# Designing a minibinder for glycine cleavage system H protein

The target is glycine cleavage system H protein.

Target sequence: MTVKYTPDHEWIELTGDDDIATVGITQHAQDALGDVVFVDLPAVGATLEQKAIAGVVESVKAAADLYAPVSGSVIDVNEALRADPSLANSDPLGQGWFFKIKLSDRAQFDALLDGPAYEQLVQNS

Starting binder sequence: DSISIKEFKEGLKVLYLTLKENPGDLESQRDYEEVRRSVRELIKKGELVREGKIVMTRKMRKIVIKLLRKLARKNQ

A model of the two together, with the target as the first chain:
């Protein structure tokens, strides 16, 4: 199990060797957004390029694009999150996950920020 | 013409569930799109939240208040 991060405050977790990863927003992102009220998630079966817009998060005070951390195919989306967007606030690292993606380029994942690098980025901002 | 953020989130959950429980119902779809469009416009103007409460358009309020009343009756 390996967790990586983007500068846009997404997390991505790879748990096995099947190149299937889970994507969500960090604790920092949900705190900055405030109360999340709507989410747009990608379509299951869609192909995403790294840094392409994968969805939208709308809170009571802001809308933010959700970017694909890596290229790949969307294999699942969190229907519970669509029904209850507040899961993104209450459990952003667990039940508030957004989508699952099958990686097309493992090197993209390997190049993402690890935990210490991400924490440094948050502290410097 | 305002409600708490908590009440608003409860209304939106009912709105979504109504849409999912009634596929093909054009009214539920129009209600969902109307509320979502209004939220996006109010966020863009910085007008959705005032003094910690949700400020709603007339159309948005009609939809959301109806759903909150429906929820209150089910919880009796």
């Amino acid at each position: 199990m390996t967790v990586k991060y983007t500068p846009d405050h997404e997390w991505i977790e790879l748990t096995g060797d099947d190149d299937i990863a889970t994507v969500g927003i960090t604790q920092h992102a949900q705190d900055a957004l405030g109360d999340v009220v709507f989410v747009d998630l990608p379509a299951v079966g869609a192909t995403l390029e790294q840094k392409a817009i994968a969805g939208v998060v709308e809170s009571v005070k802001a809308a933010a694009d959700l970017y694909a951390p890596v290229s790949g195919s969307v294999i699942d989306v969190n229907e519970a999150l669509r029904a209850d967007p507040s899961l993104a606030n209450s459990d952003p690292l667990g039940q508030g996950w957004f989508f699952k993606i099958k990686l097309s380029d493992r090197a993209q994942f390997d190049a993402l920020l690890d935990g210490p690098a991400y924490e440094q980025l948050v502290q410097n901002s | 013409d305002s409600i708490s953020i908590k009440e608003f989130k409860e209304g939106l959950k009912v709105l979504y569930l109504t849409l999912k429980e009634n596929p093909g119902d054009l009214e539920s779809q129009r209600d969902y799109e109307e509320v979502r469009r209004s939220v996006r416009e109010l966020i863009k103007k910085g007008e959705l939240v005032r003094e910690g409460k949700i400020v709603m358009t007339r159309k948005m309020r009609k939809i959301v208040i109806k759903l909150l009343r429906k929820l209150a009756r089910k919880n009796q």

All structures and outcomes here are computed rather than measured, so every statement about binding is a prediction drawn from a modeled interface.

## The target's Val60 and Asp35 loops

What does S4V/L48F do to the starting binder, our first working design? It is expected to reduce affinity sharply. Binder position 4 makes no lasting contact as either serine or valine. Phe48 rests against the target's Val60 as Leu48 did, but the binder's Ile54 loses touch with that valine. The bulkier ring may disturb how the binder's loop fits around it, though the two mutations are not separated.

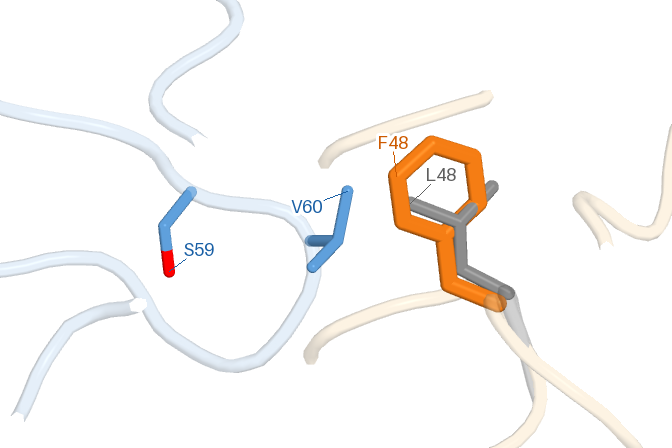
L48F near the target's Ser59 and Val60, with the old side chain gray, the new one orange and target residues blue. Throughout, dashed lines are the polar contacts of just the one model drawn; the text follows the consensus of the predictions, so the two can differ.

How does I5L/R40Y fare? This pair is computed to be unfavorable. On the binder's first helix, Leu5 keeps isoleucine's contact with the target's Asp35. On the second helix, Arg40 gives up its salt bridge to the target's Glu58, and Tyr40 lies against the target's Ala63 instead. Either that trade or the altered branching at position 5 could be responsible.

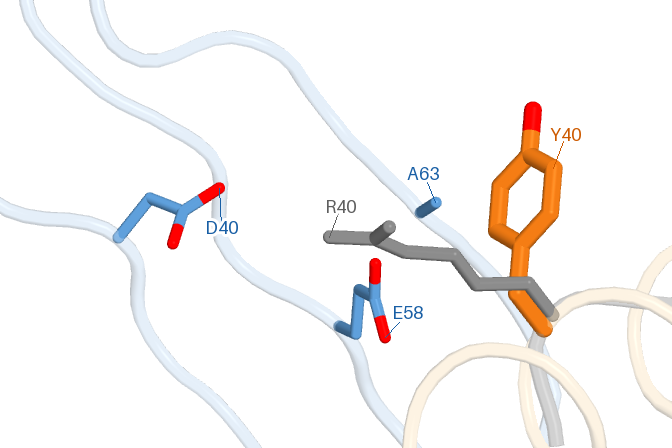
R40Y with the target's Asp40, Glu58 and Ala63.

What follows from K9E/L48F? Affinity is expected to fall steeply, and the model cannot place the binder with confidence. The binder's Lys9 had formed a salt bridge with the target's Asp35, so glutamate would bring like charges together. Repulsion is plausible, but Phe48, which replaces a leucine touching the target's Val60, may also contribute.

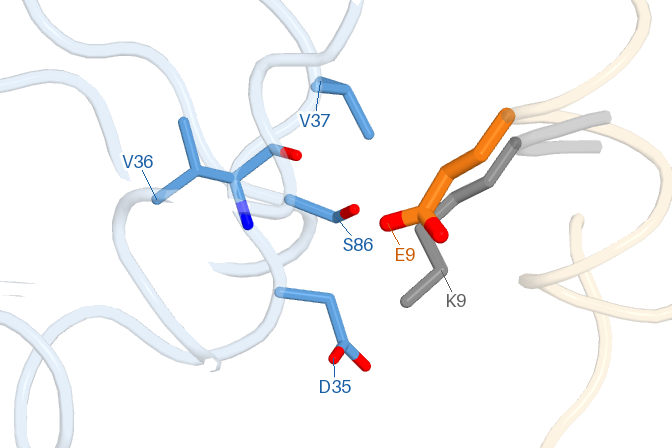
K9E with the target's Asp35, Val36, Val37 and Ser86.

What happens with I5R/K9R? The result is computed to be strongly unfavorable. Both binder arginines form salt bridges with the target's Asp35, and Arg9 also touches its Ser86 and hydrogen-bonds to its Asn89. Meanwhile, the binder's Ile54 leaves the target's Val60. The added polar contacts may not repay the cost of losing a hydrophobic side chain and crowding positive charges around one aspartate.

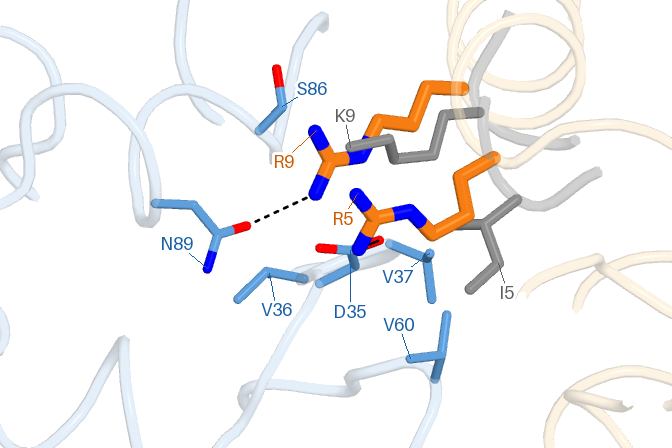
I5R and K9R with target residues including Asp35, Val60, Ser86 and Asn89.

Where does I5T/Y16I lead? It is expected to reduce affinity. The binder's Thr5 still meets the target's Asp35. Further along the first helix, Tyr16 lay against the target's Arg82 and Ala83, whereas Ile16 touches Ala83 and Pro85. The binder's Arg36 and Ile43 gain contact with the target's Glu58 and Val60, respectively, but this may not make up for smaller side chains at both mutated sites.

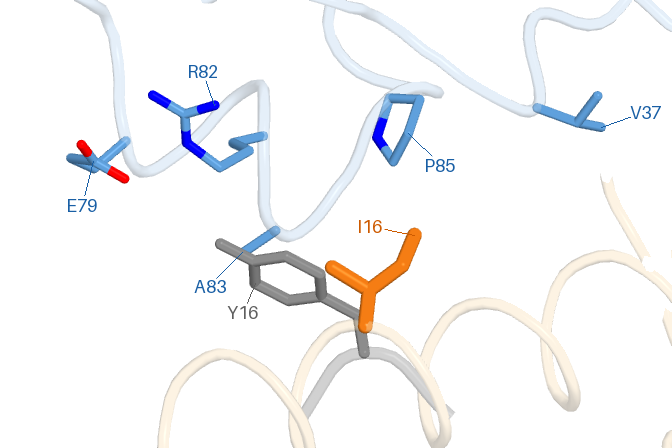
Y16I with target residues including Arg82, Ala83 and Pro85.

## The target's Val37 and Glu58 strands

What is the effect of F8I/V49I? A large reduction in affinity is expected, and no reliable bound arrangement emerges. In the working design, Phe8 covers the target's Val37 and Val49 sits against its Val60. Both replacements are hydrophobic, which suggests that shape matters too: isoleucine lacks phenylalanine's flat ring and needs more room than valine.

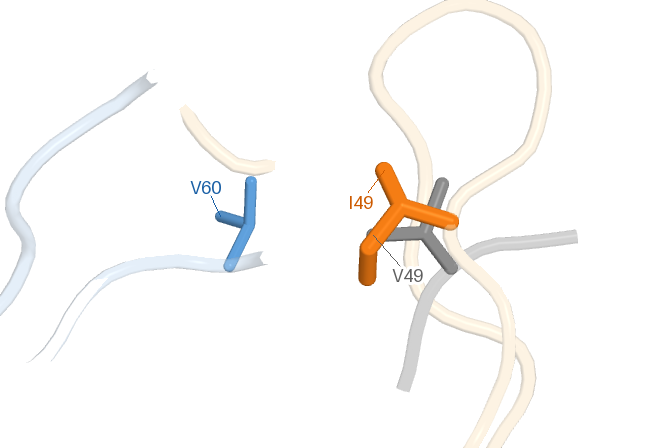
V49I beside the target's Val60.

And F8M/I43V? Predicted affinity is essentially unchanged. The binder's Met8 has no steady contact to replace that of Phe8 with the target's Val37, and its Ile54 loses the target's Val60. Val43 on the second helix, however, touches the target's Val60 and Lys61 as well as Ala62, the partner of Ile43. Gains and losses may cancel, and the starting binder remains the working design.

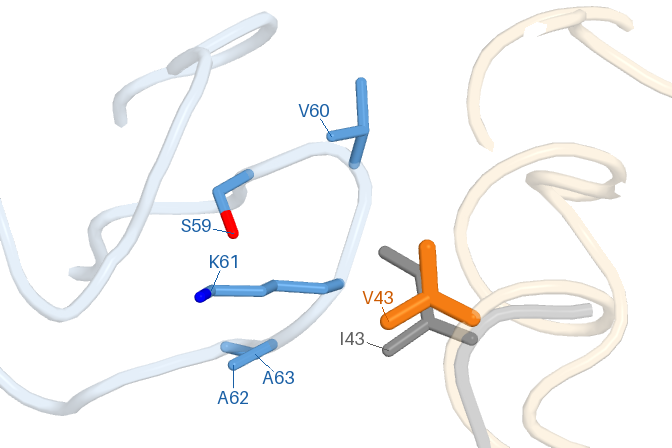
I43V with the target's stretch from Ser59 to Ala63.

How does F8N/R40K compare? It is computed to be highly unfavorable, and the binder's position becomes uncertain. Asn8 would offer a small polar group to the target's hydrophobic Val37, previously covered by Phe8. Lys40 retains the charge that Arg40 presented to the target's Glu58, but with less reach and fewer hydrogen-bonding options. Either change could matter.

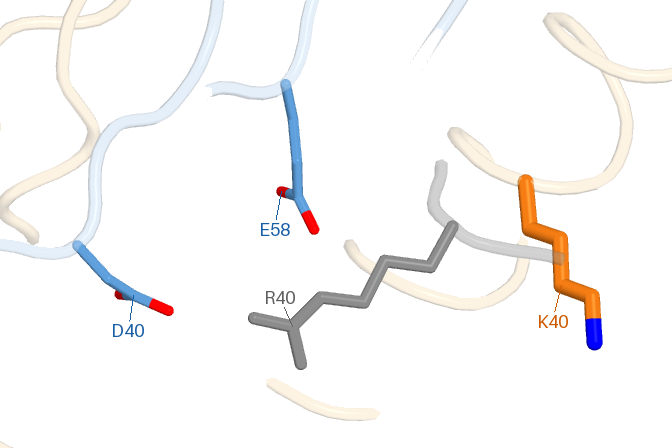
R40K, overlaid on the working design's pose, with the target's Asp40 and Glu58.

## The near end of the binder's first helix

What comes of I5L/L48F? This combination is expected to reduce affinity greatly. Leu5 and Phe48 keep their respective target partners, Asp35 and Val60, but the binder's Ile54 again loses Val60. Every round containing L48F has shown a large predicted loss, whatever the accompanying mutation. That points toward Phe48 fitting poorly, although it is never tested alone.

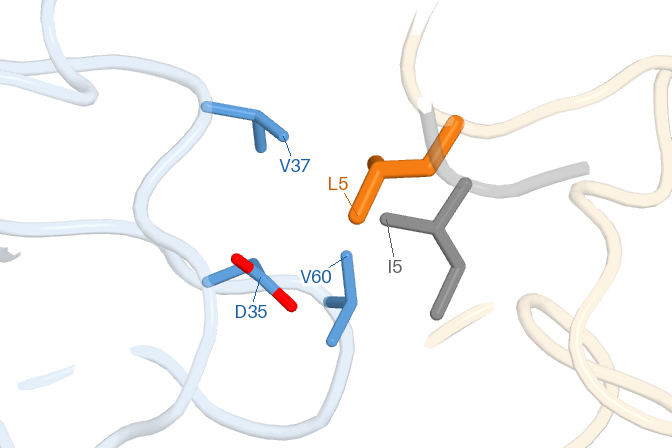
I5L with the target's Asp35, Val37 and Val60.

What about K9Q/L26E? The pair is expected to enhance affinity, and it becomes the working design. The binder's Lys9 formed a salt bridge with the target's Asp35, while Gln9 hydrogen-bonds to the backbone of the target's Val36. A neutral amide may suit this spot because it satisfies a backbone group without confining a charge. Position 26, on the second helix, has no lasting target contact before or after, though an indirect contribution from Glu26 remains possible.

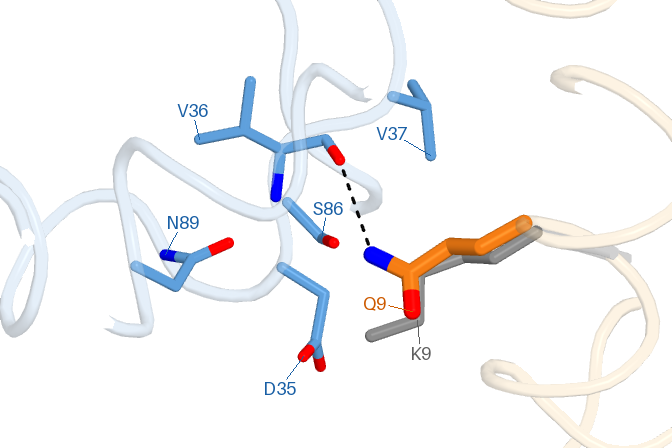
K9Q with target residues including Asp35, Val36 and Val37.

## The target's Phe38 and the surrounding surface

What does L12F/R40K do to this working design? It is computed to be very unfavorable. On the first helix, Leu12 touched the target's Val37 and Phe38, whereas Phe12 touches Phe38 and Pro85. The binder's Tyr32 also loses the target's Phe38, perhaps displaced by the new ring. Lys40 stays against the target's Glu58 but lacks arginine's salt bridge, so both mutations are suspects.

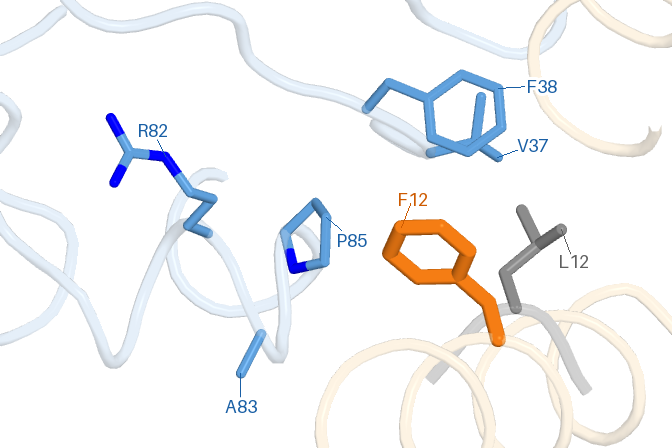
L12F with target residues including Val37, Phe38 and Pro85.

How does K20R/V39K turn out? Affinity is expected to drop substantially, with no trustworthy placement of the binder. Its Lys20 only grazed the target's Glu79, and arginine preserves the charge there. Its Val39 sat against the target's Phe38. A long, charged lysine beside that ring seems the likelier problem, though this is an inference.

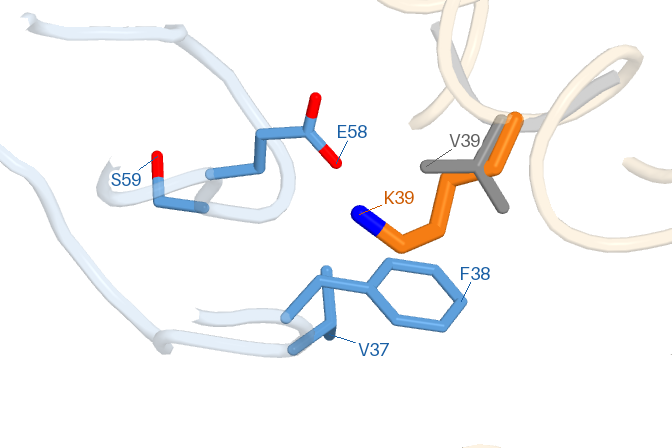
V39K, overlaid on the working design's pose, with the target's Val37, Phe38, Glu58 and Ser59.

What results from I5H/V49Y? These mutations are computed to be severely unfavorable, and the model settles on no dependable complex. The binder's Ile5 and Val49 had touched the target's Asp35 and Val60, respectively. Both give way to more polar rings that may not fit the same spaces. This is the second enlargement of Val49 to accompany a large predicted loss.

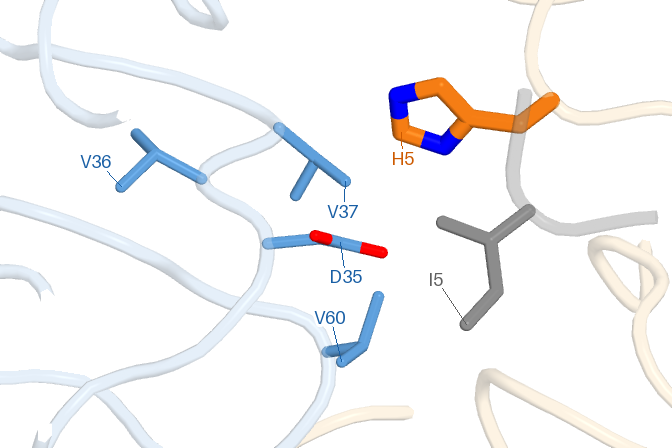
I5H with the target's Asp35, Val36, Val37 and Val60.

What changes with Y16F/V49A? The pair is expected to reduce affinity. The binder's Phe16 still lies against the target's Arg82 and Ala83, and Ala49 still reaches its Val60, so the contacts do not explain the result. Removing tyrosine's hydroxyl or shrinking the hydrophobic surface at position 49 could each carry a cost.

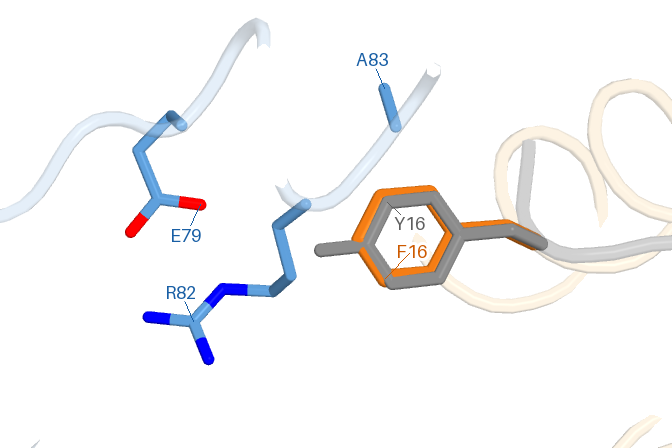
Y16F with the target's Glu79, Arg82 and Ala83.

How does L12A/R40Y perform? It is computed to be favorable, and both mutations enter the working design. The binder's Ala12 gives up the target's Val37 but keeps Phe38. That ring now also meets the binder's Leu15 and Val35, while losing Tyr32, suggesting that the smaller side chain lets the helices settle differently around it.

Tyr40 again exchanges the salt bridge with the target's Glu58 for contact with its Ala63. R40Y was part of an unfavorable pair with I5L, so its value may depend on context, or the accompanying mutation may dominate either result.

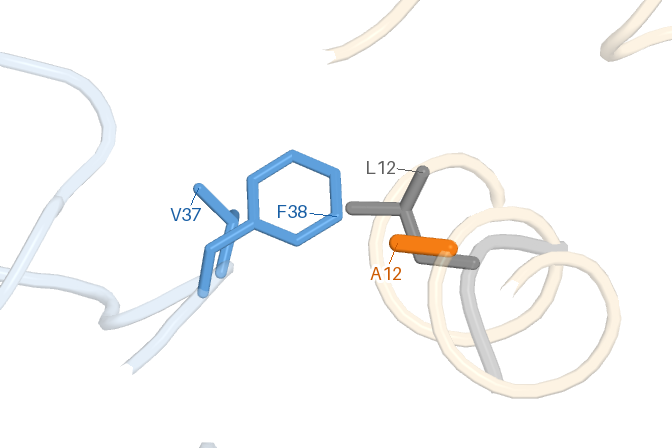
L12A with the target's Val37 and Phe38.

What does E21L/V39T bring? Affinity is expected to be enhanced, and this pair is carried forward too. Binder position 21 has no steady target contact in either form. Thr39, similar in shape to valine but bearing a hydroxyl, remains against the target's Phe38. The binder's Tyr40 gains the target's Glu58, and its Ile43 gains Glu58 and Ala63, while Leu15 loses Phe38 and Ile54 loses Val60. The second helix may sit more snugly, but neither mutation can be credited alone.

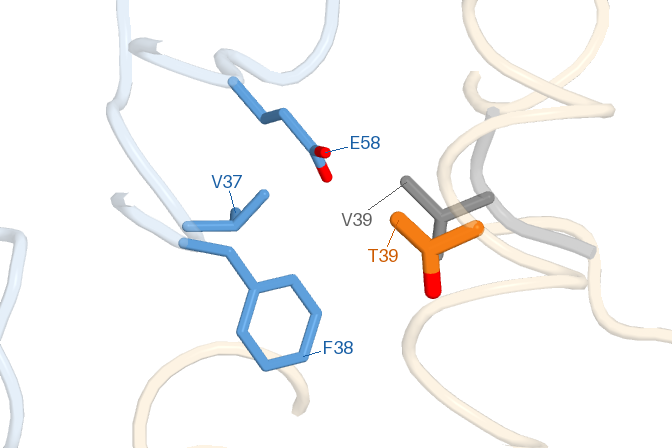
V39T with the target's Val37, Phe38 and Glu58.

What is the outcome of K13R/R36F? A major reduction in affinity is expected, and the bound arrangement is left in doubt. The binder's Lys13 formed a salt bridge with the target's Asp84, which arginine could in principle retain. Its Arg36 lay against the target's Phe38 while forming salt bridges with Asp40 and Glu58. Phenylalanine cannot pair with those acids, making R36F the more likely cause.

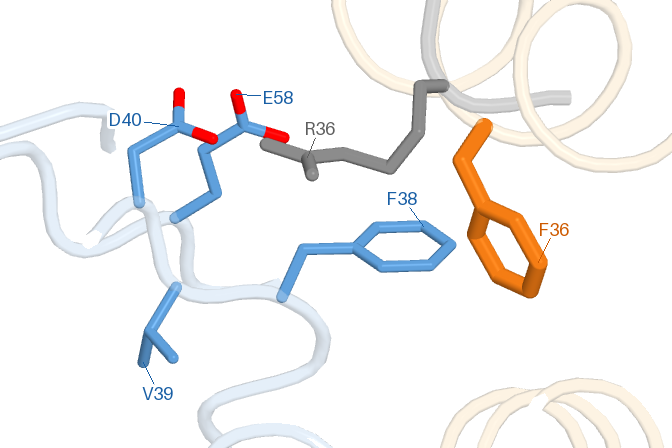
R36F, overlaid on the working design's pose, with the target's Phe38, Val39, Asp40 and Glu58.

## The whole interface

The best design combines K9Q/L26E, L12A/R40Y and E21L/V39T. It has a confidently modeled interface and is expected to bind far more strongly than the starting binder.

Final binder sequence: DSISIKEFQEGAKVLYLTLKLNPGDEESQRDYEEVRRSTYELIKKGELVREGKIVMTRKMRKIVIKLLRKLARKNQ

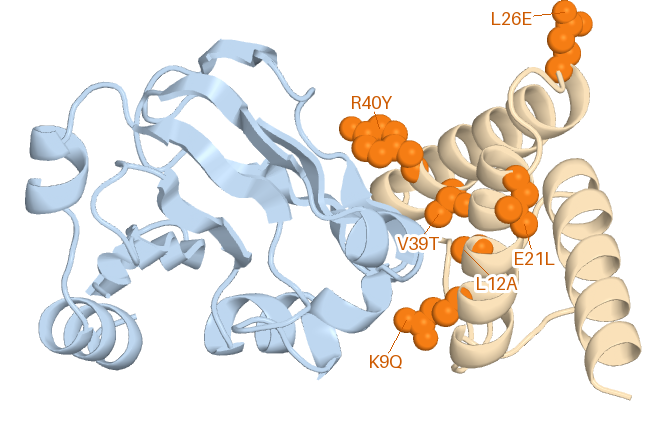
The final complex, with the target pale blue, the binder pale orange and side chains that differ from the start shown as orange spheres.

Because the mutations come in pairs, preferences at single positions are inferences. At the target's Val37 and Phe38, the predictions favor a close, largely hydrophobic fit: phenylalanine at binder position 8, small alanine at 12, and compact Val35 and Thr39. The binder's Arg36 suits the boundary between that ring and the target's acidic Asp40 and Glu58, while Tyr40 and Ile43 cover the adjoining target surface from Glu58 to Ala63.

Along the first helix, the predictions favor Ile5 against the target's Asp35 and Val60, neutral Gln9 at its Val36 backbone, and positive Lys13 opposite its Asp84. Tyrosine is preferred at binder position 16, where in the final model it touches the target's Arg82 and Ala83 and hydrogen-bonds to Glu79. Around the target's Val60, the binder's loop does best with the moderate hydrophobic bulk of Leu48 and Val49.

The predictions argue against larger side chains at binder positions 12, 48 and 49, lysine at 39 or 40, and loss of the charge at 36. They also discourage placing either an acid or a pair of arginines opposite the target's Asp35.